Q: What surface does this nanobody cover on its target, the ferredoxin reductase component of 3-ketosteroid-9-alpha-monooxygenase from a bioreactor metagenome?

Target, possibly a single domain: MQHKDAAEAATTPAAVEEAQVQMRLDGEEYAFTCGGHETLLEAALRNGINAPFSCQAGMCASCMCQVKEGAVHMRHNEVLDAKDLAKHWILSCQSVPTSNTLRIQFPE

Starting nanobody: QVQLQESGGGLVQAGGSLRLSCAASGSISSIDSVTWYRQAPGKQREWVATMYSVMSDGYASSVEGRFTLSRDNAKNTVYLQMNSLKPEDTAVYYCNLWDEYGYYWGQGTQVTVSS

In silico complex, binder last:
Amino acid sequence: MQHKDAAEAATTPAAVEEAQVQMRLDGEEYAFTCGGHETLLEAALRNGINAPFSCQAGMCASCMCQVKEGAVHMRHNEVLDAKDLAKHWILSCQSVPTSNTLRIQFPE
Amino acid sequence: QVQLQESGGGLVQAGGSLRLSCAASGSISSIDSVTWYRQAPGKQREWVATMYSVMSDGYASSVEGRFTLSRDNAKNTVYLQMNSLKPEDTAVYYCNLWDEYGYYWGQGTQVTVSS
Repeated sequence: MQHKDAAEAATTPAAVEEAQVQMRLDGEEYAFTCGGHETLLEAALRNGINAPFSCQAGMCASCMCQVKEGAVHMRHNEVLDAKDLAKHWILSCQSVPTSNTLRIQFPE
Repeated sequence: QVQLQESGGGLVQAGGSLRLSCAASGSISSIDSVTWYRQAPGKQREWVATMYSVMSDGYASSVEGRFTLSRDNAKNTVYLQMNSLKPEDTAVYYCNLWDEYGYYWGQGTQVTVSS
């Protein structure tokens, strides 16, 4: 039941239609667009970026990254604690954009 | 099932202040975030600021330092304190609330900043 937001989002207008994403991963910089209804991981993979993941269910930290600018909604999170969240760590596999521009950085 | 009511908009001179409110009512579950967007005539809706239940608040660069989010949990209300207002801040301001089931929009409140 951890994907109720995704099903409901498919029947309602997205908070933003599309976000311009800047992503730093393994010392490289990427730019791509992410739809308002798709996760950051989905958009990265669709653009051929080898972003890290494992469970895609919010139960592991393999897809974690840090928001440097912008905002997201994170659907499900069983692994990031309050200290992580206060520093804007998110799970890219569970996060949809809620700002027009977004800058994220994966752990190095 | 959740209804949002924005209020606090109006006409103000440049350099002035307004406080917008976004009051939530109805069958509210755990709130994840409340976001303010704005839309000026002929422009795309743009993100202004987000208050999270557990993450630190975020602000668009155009408003950071001038706008401040706060909340009153007893009233299920989020406020946007807008200081040092500029004509460029003129827009309809909308709030958007995410809970565990999805998100909801308010109707918007007009802010007009005259020079």

A: It covers the target's loop from Pro13 to Val16, the stretch from Gly70 to His73, a helix and its neighbours from Leu85 to Ile90, and the loop from Thr98 to Asn100. Numbering is sequential along each chain, with no antibody scheme. All structures and binding outcomes here are computed, not measured.

Q: Taking the starting nanobody as the parent, what do E100I and Y101P do in CDR3?

A: Predicted affinity decreases sharply. Neither original residue holds a steady target contact, yet the variant has no reliable pose. Lost contacts cannot explain this, though proline may distort the loop.

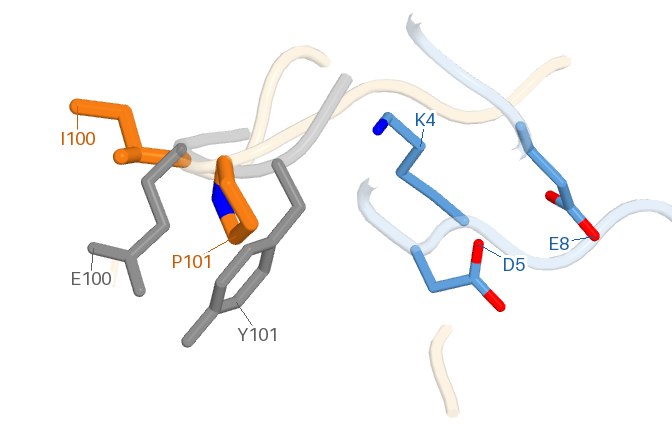
E100I and Y101P with target Lys4, Asp5 and Glu8; old side chains are gray, new ones orange and target residues blue. Here and below, any dashes link polar atoms that lie close in one sampled model; the text counts only contacts that most of the models share.

Q: What about D32A in CDR1 with V54T in CDR2?

A: This is a much poorer predicted binder, with no trustworthy placement. The parent's Asp32 hydrogen-bonds to and packs against target His73, while its Val54 rests on target Leu85. Alanine cannot make that side-chain bond and threonine is more polar than valine, so either mutation could matter.

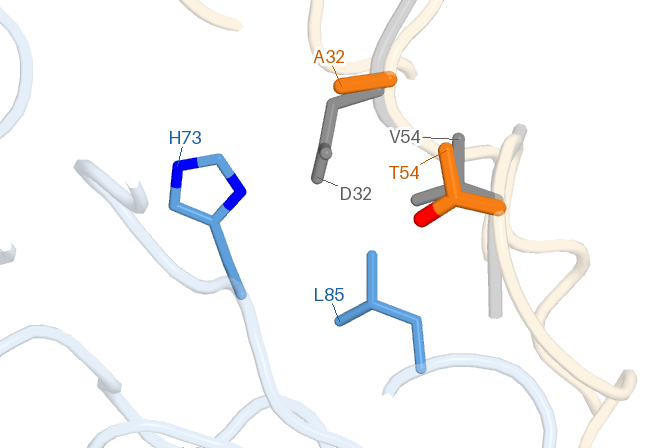
D32A and V54T, overlaid on the parent's pose, with target His73 and Leu85.

Q: And T50R with Y52K, both in CDR2?

A: Predicted affinity decreases steeply. In the parent, Thr50 grazes target Ala71 and Tyr52 hydrogen-bonds to the backbone of target Val72. Two long, positive side chains may fit badly here, but the pose is too uncertain to tell.

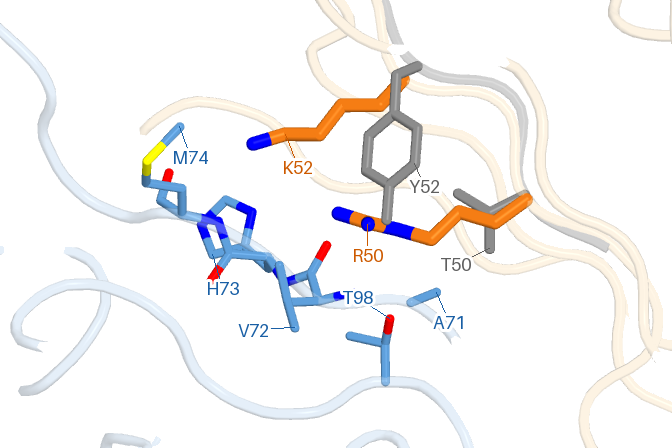
T50R and Y52K, overlaid on the parent's pose, with target Ala71, Val72 and His73.

Q: How do Y52F and Y103F fare?

A: They make a far poorer predicted binder. Without a hydroxyl, Phe52 only brushes target Ala71 and Val72. In CDR3, Phe103 still packs against target Thr12 and Ala14 but loses tyrosine's bonds to the Pro13 and Ala14 backbone. The nanobody's framework Arg45 also loses its bond to target Ala15. The missing hydrogen bonds probably contribute, though the two mutations cannot be separated.

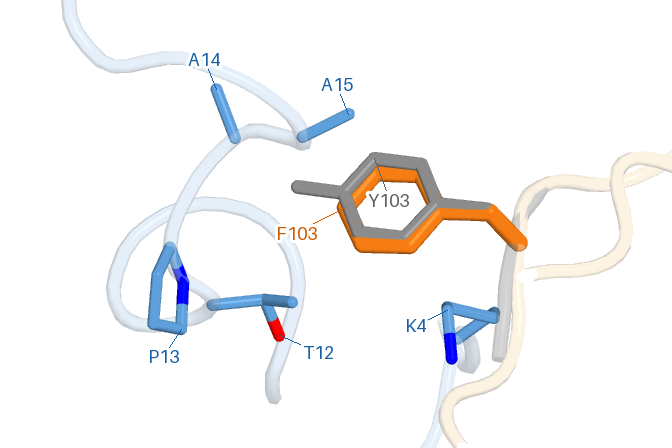
Y103F with target Thr12, Pro13, Ala14 and Ala15.

Q: What comes of Y52P with Y101R?

A: Predicted affinity decreases greatly. Pro52 loses the bond to target Val72, and position 101 still has no steady partner. The nanobody shifts: its Ser33 replaces Asp32 in bonding to target His73, and its Thr50 engages target Ala71 and Thr98. Its Arg45 and Ser56 lose bonds to target Asn100 and Ala86, and the gains apparently do not compensate.

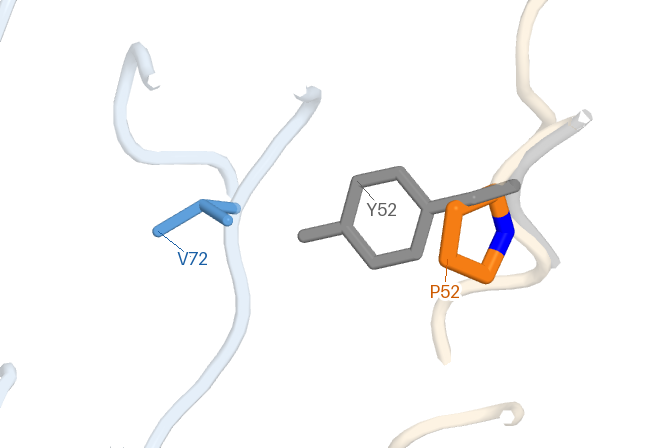
Y52P with target Val72, the parent overlaid on the variant's pose.

Q: And Y52M with W98L in CDR3?

A: The variant is a much poorer predicted binder and has no dependable pose. Methionine lacks the hydroxyl that suits target Val72's backbone, and leucine offers less surface than the tryptophan lying against target His73 and Thr98. Either loss could be responsible.

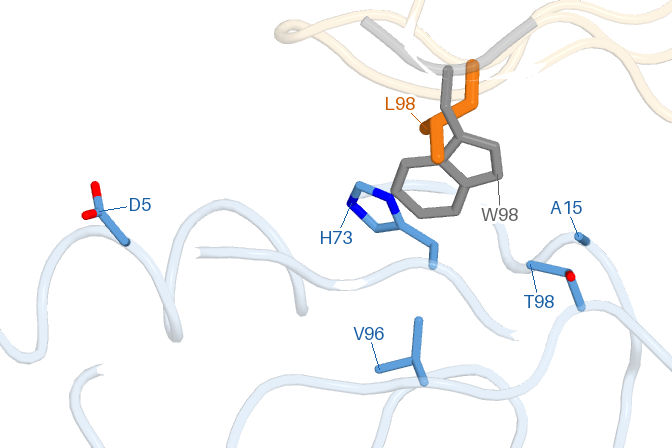
W98L with target His73 and Thr98.

Q: What do D32N and Y101T do?

A: Predicted affinity decreases heavily, and the placement is uncertain. Asparagine keeps aspartate's shape but drops its charge, which may matter beside target His73. The parent's Tyr101 has no steady contact to lose, but its mutation may still contribute.

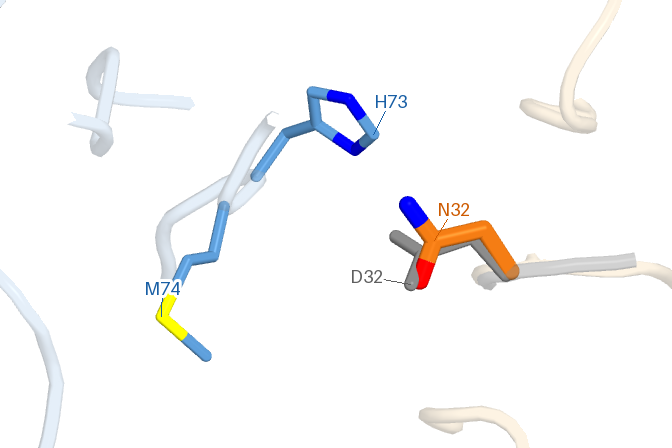
D32N, overlaid on the parent's pose, with target His73 and Met74.

Q: How about M55I in CDR2 with Y103E?

A: Predicted affinity is about unchanged. Met55 packs against target Leu85, His88 and Ile90, whereas Ile55 reaches only Leu85. Glu103 trades tyrosine's bonds and packing for a light touch on target Ala15. The pose moves, and the nanobody's Asp32 and Ser56 lose their bonds to target His73 and Ala86. The contacts do not explain why this costs so little, and the parent stays.

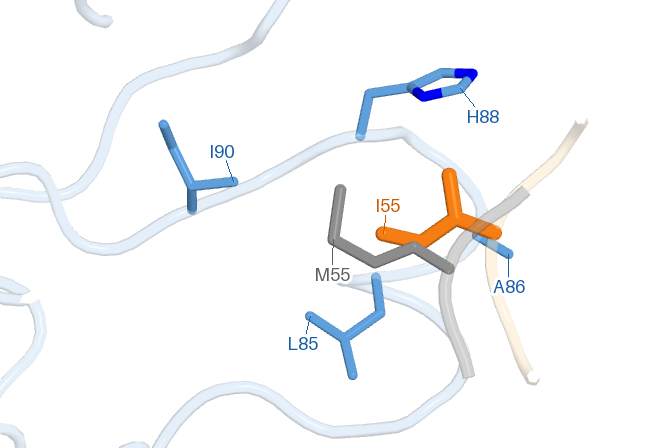
M55I with target Leu85, His88 and Ile90.

Q: And Y52E with N96P in CDR3?

A: This is a far poorer predicted binder, without a credible pose. Glutamate cannot ordinarily donate a hydrogen bond to target Val72's backbone as tyrosine can. The parent's Asn96 only skims target Ala15, but proline there could disturb the base of CDR3.

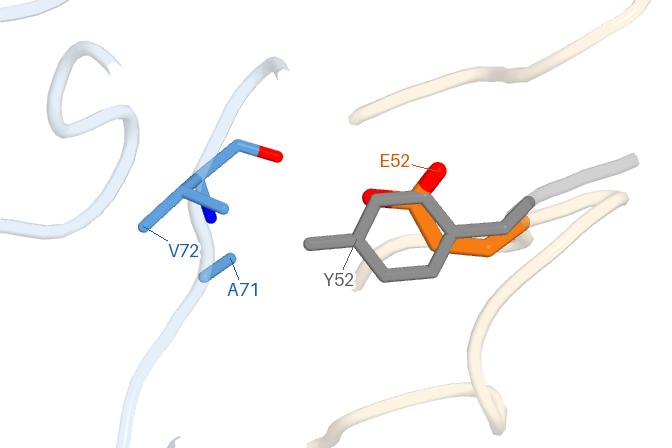
Y52E, overlaid on the parent's pose, with target Ala71 and Val72.

Q: What does Y101K do alone?

A: Predicted affinity holds roughly level. Tyrosine has no lasting contact and lysine merely brushes target Lys4, so this side chain seems peripheral.

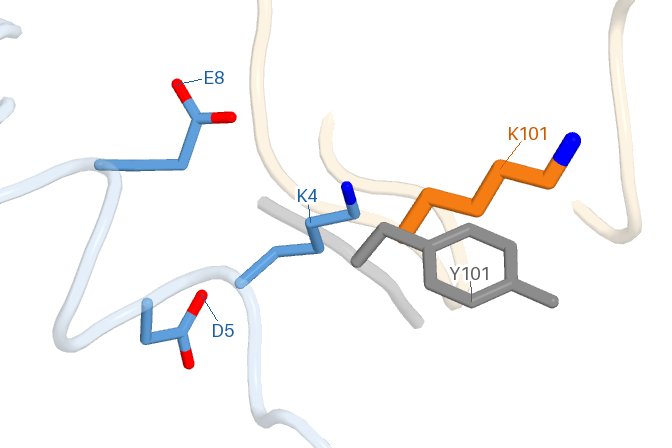
Y101K with target Lys4, Asp5 and Glu8.

Q: And Y101N?

A: It is a comparable predicted binder. Asn101 has no steady partner either, and the nanobody's Arg45 loses its bond to target Ala15 at little apparent cost. That suggests the earlier pairs involving position 101 suffer from something besides the loss of its tyrosine.

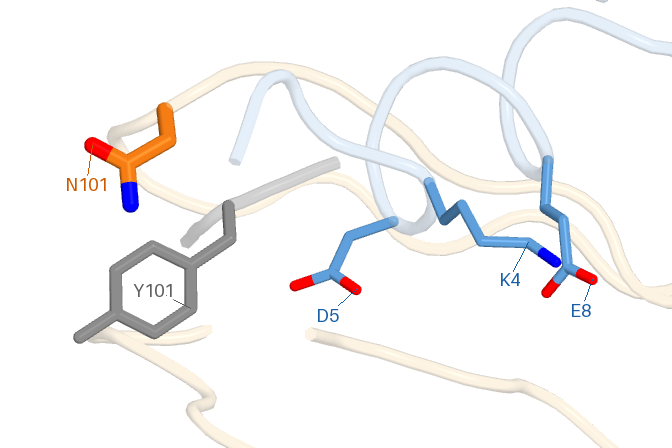
Y101N with target Lys4, Asp5 and Glu8.

Q: What about D32L with V54P?

A: Predicted affinity decreases sharply, with no reliable placement. Leucine's side chain cannot hydrogen-bond to target His73, and proline may reshape CDR2 beside target Leu85. Their separate effects are unknown.

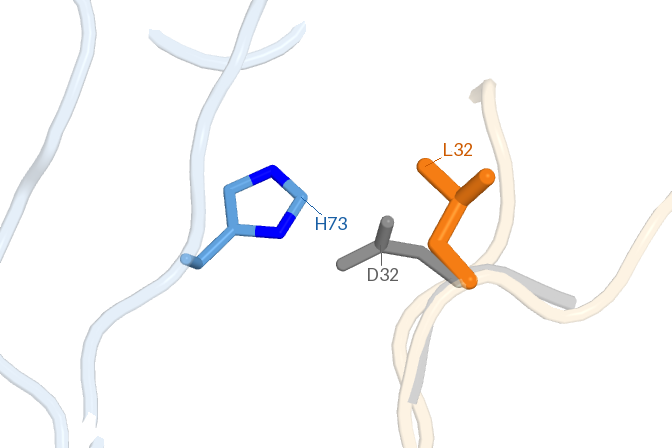
D32L, overlaid on the parent's pose, with target His73.

Q: What happens with D99S in CDR3?

A: It is a poorer predicted binder. Asp99 has no steady target contact and Ser99 just grazes target His73, so the contacts offer no explanation. Aspartate may help shape the loop.

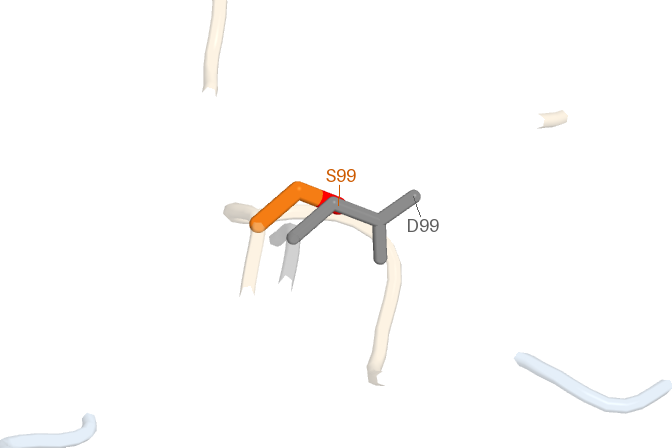
D99S, with no target residue near enough to be drawn.

Q: And G102N in the same loop?

A: Predicted affinity barely moves. Neither glycine nor asparagine stays in contact with the target, and the loop appears to accommodate the added side chain.

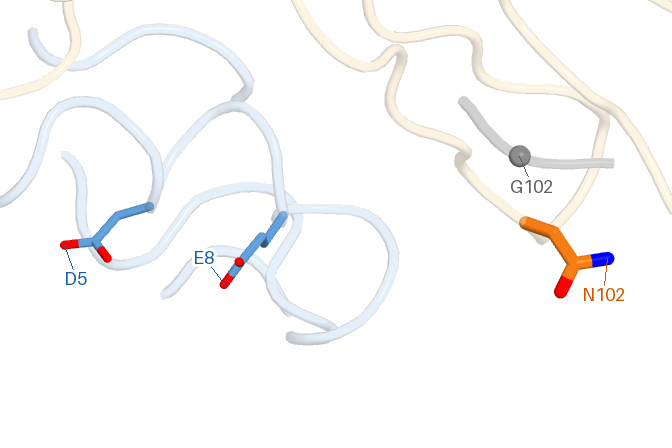
G102N with target Asp5 and Glu8.

Q: What do V54E and S56P do in CDR2?

A: Predicted affinity increases, and this variant becomes the parent. Glu54 packs against target Leu85 as valine does, presumably through its methylene groups. Ser56 bonds to target Ala86's backbone and packs against His88; Pro56 packs against both and bonds to His88 through its own backbone. Proline may also stiffen the loop, but neither mutation can take sole credit.

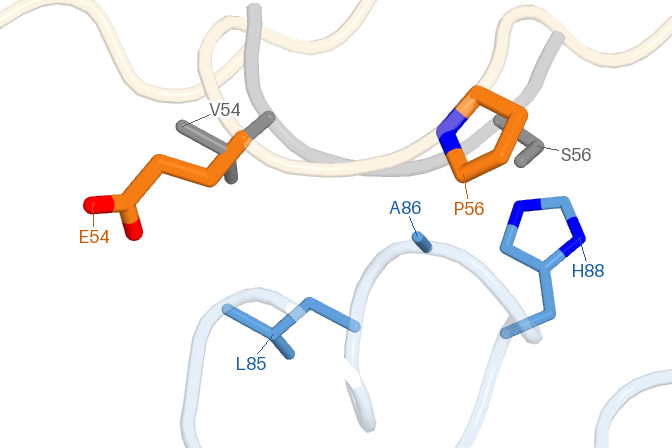
V54E and S56P with target Leu85, Ala86 and His88.

Q: And Y103N on that parent?

A: It is a better predicted binder and is carried forward. In this parent, Tyr103 only brushes target Ala15 and His37, and Asn103 has no steady contact. Shedding a bulky, underused ring may help, but no new contact at this position explains the gain.

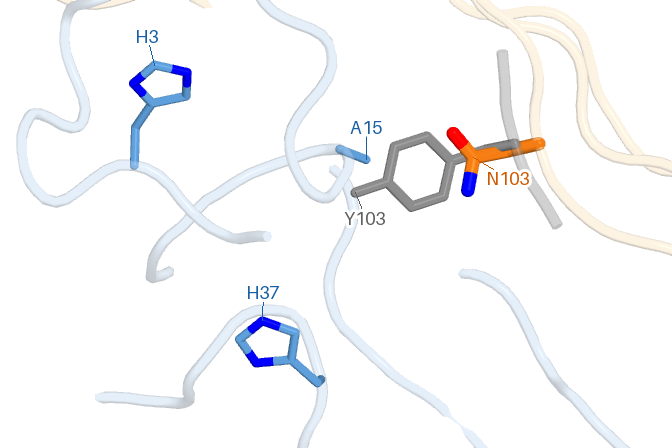
Y103N with target His3, Ala15 and His37.

Q: Which design is best overall?

A: The nanobody carrying V54E, S56P and Y103N is a far better predicted binder than the start, and its interface is modelled with confidence.

Its sequence: QVQLQESGGGLVQAGGSLRLSCAASGSISSIDSVTWYRQAPGKQREWVATMYSEMPDGYASSVEGRFTLSRDNAKNTVYLQMNSLKPEDTAVYYCNLWDEYGNYWGQGTQVTVSS

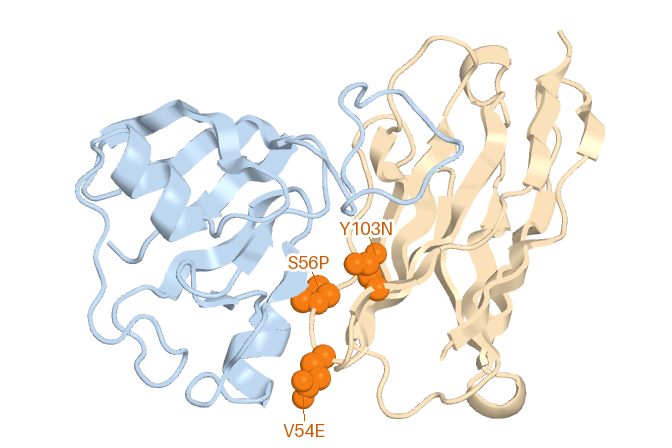
The final complex, with the target pale blue, the nanobody pale orange and the mutated side chains as orange spheres.

Q: What does this target want from a binder?

A: The predictions favor keeping the nanobody's Tyr52, which bonds to target Val72's backbone and, in the best design, also packs against His88. They favor acidic Asp32 and aromatic Trp98 against target His73. All three are mutated only in pairs, so their individual importance is inferred.

On the target's Leu85 to Ile90 patch, they favor the packing of Glu54, Met55 and Pro56. The framework, never mutated here, supplies the rest: Tyr37 meets target Val16 and Thr98, Arg45 bonds to Ala15 and Asn100, Trp47 covers Gly70, Ala71 and Ser99, and Trp105 rests on Ala15.

In CDR3, the predictions favor retaining Asp99 and using the smaller, polar asparagine at 103, while 101 and 102 tolerate some polar replacements. They argue against replacing Asp32 or Tyr52, and for caution with proline at 52, 54, 96 or 101, each seen only in a pair with much lower predicted affinity.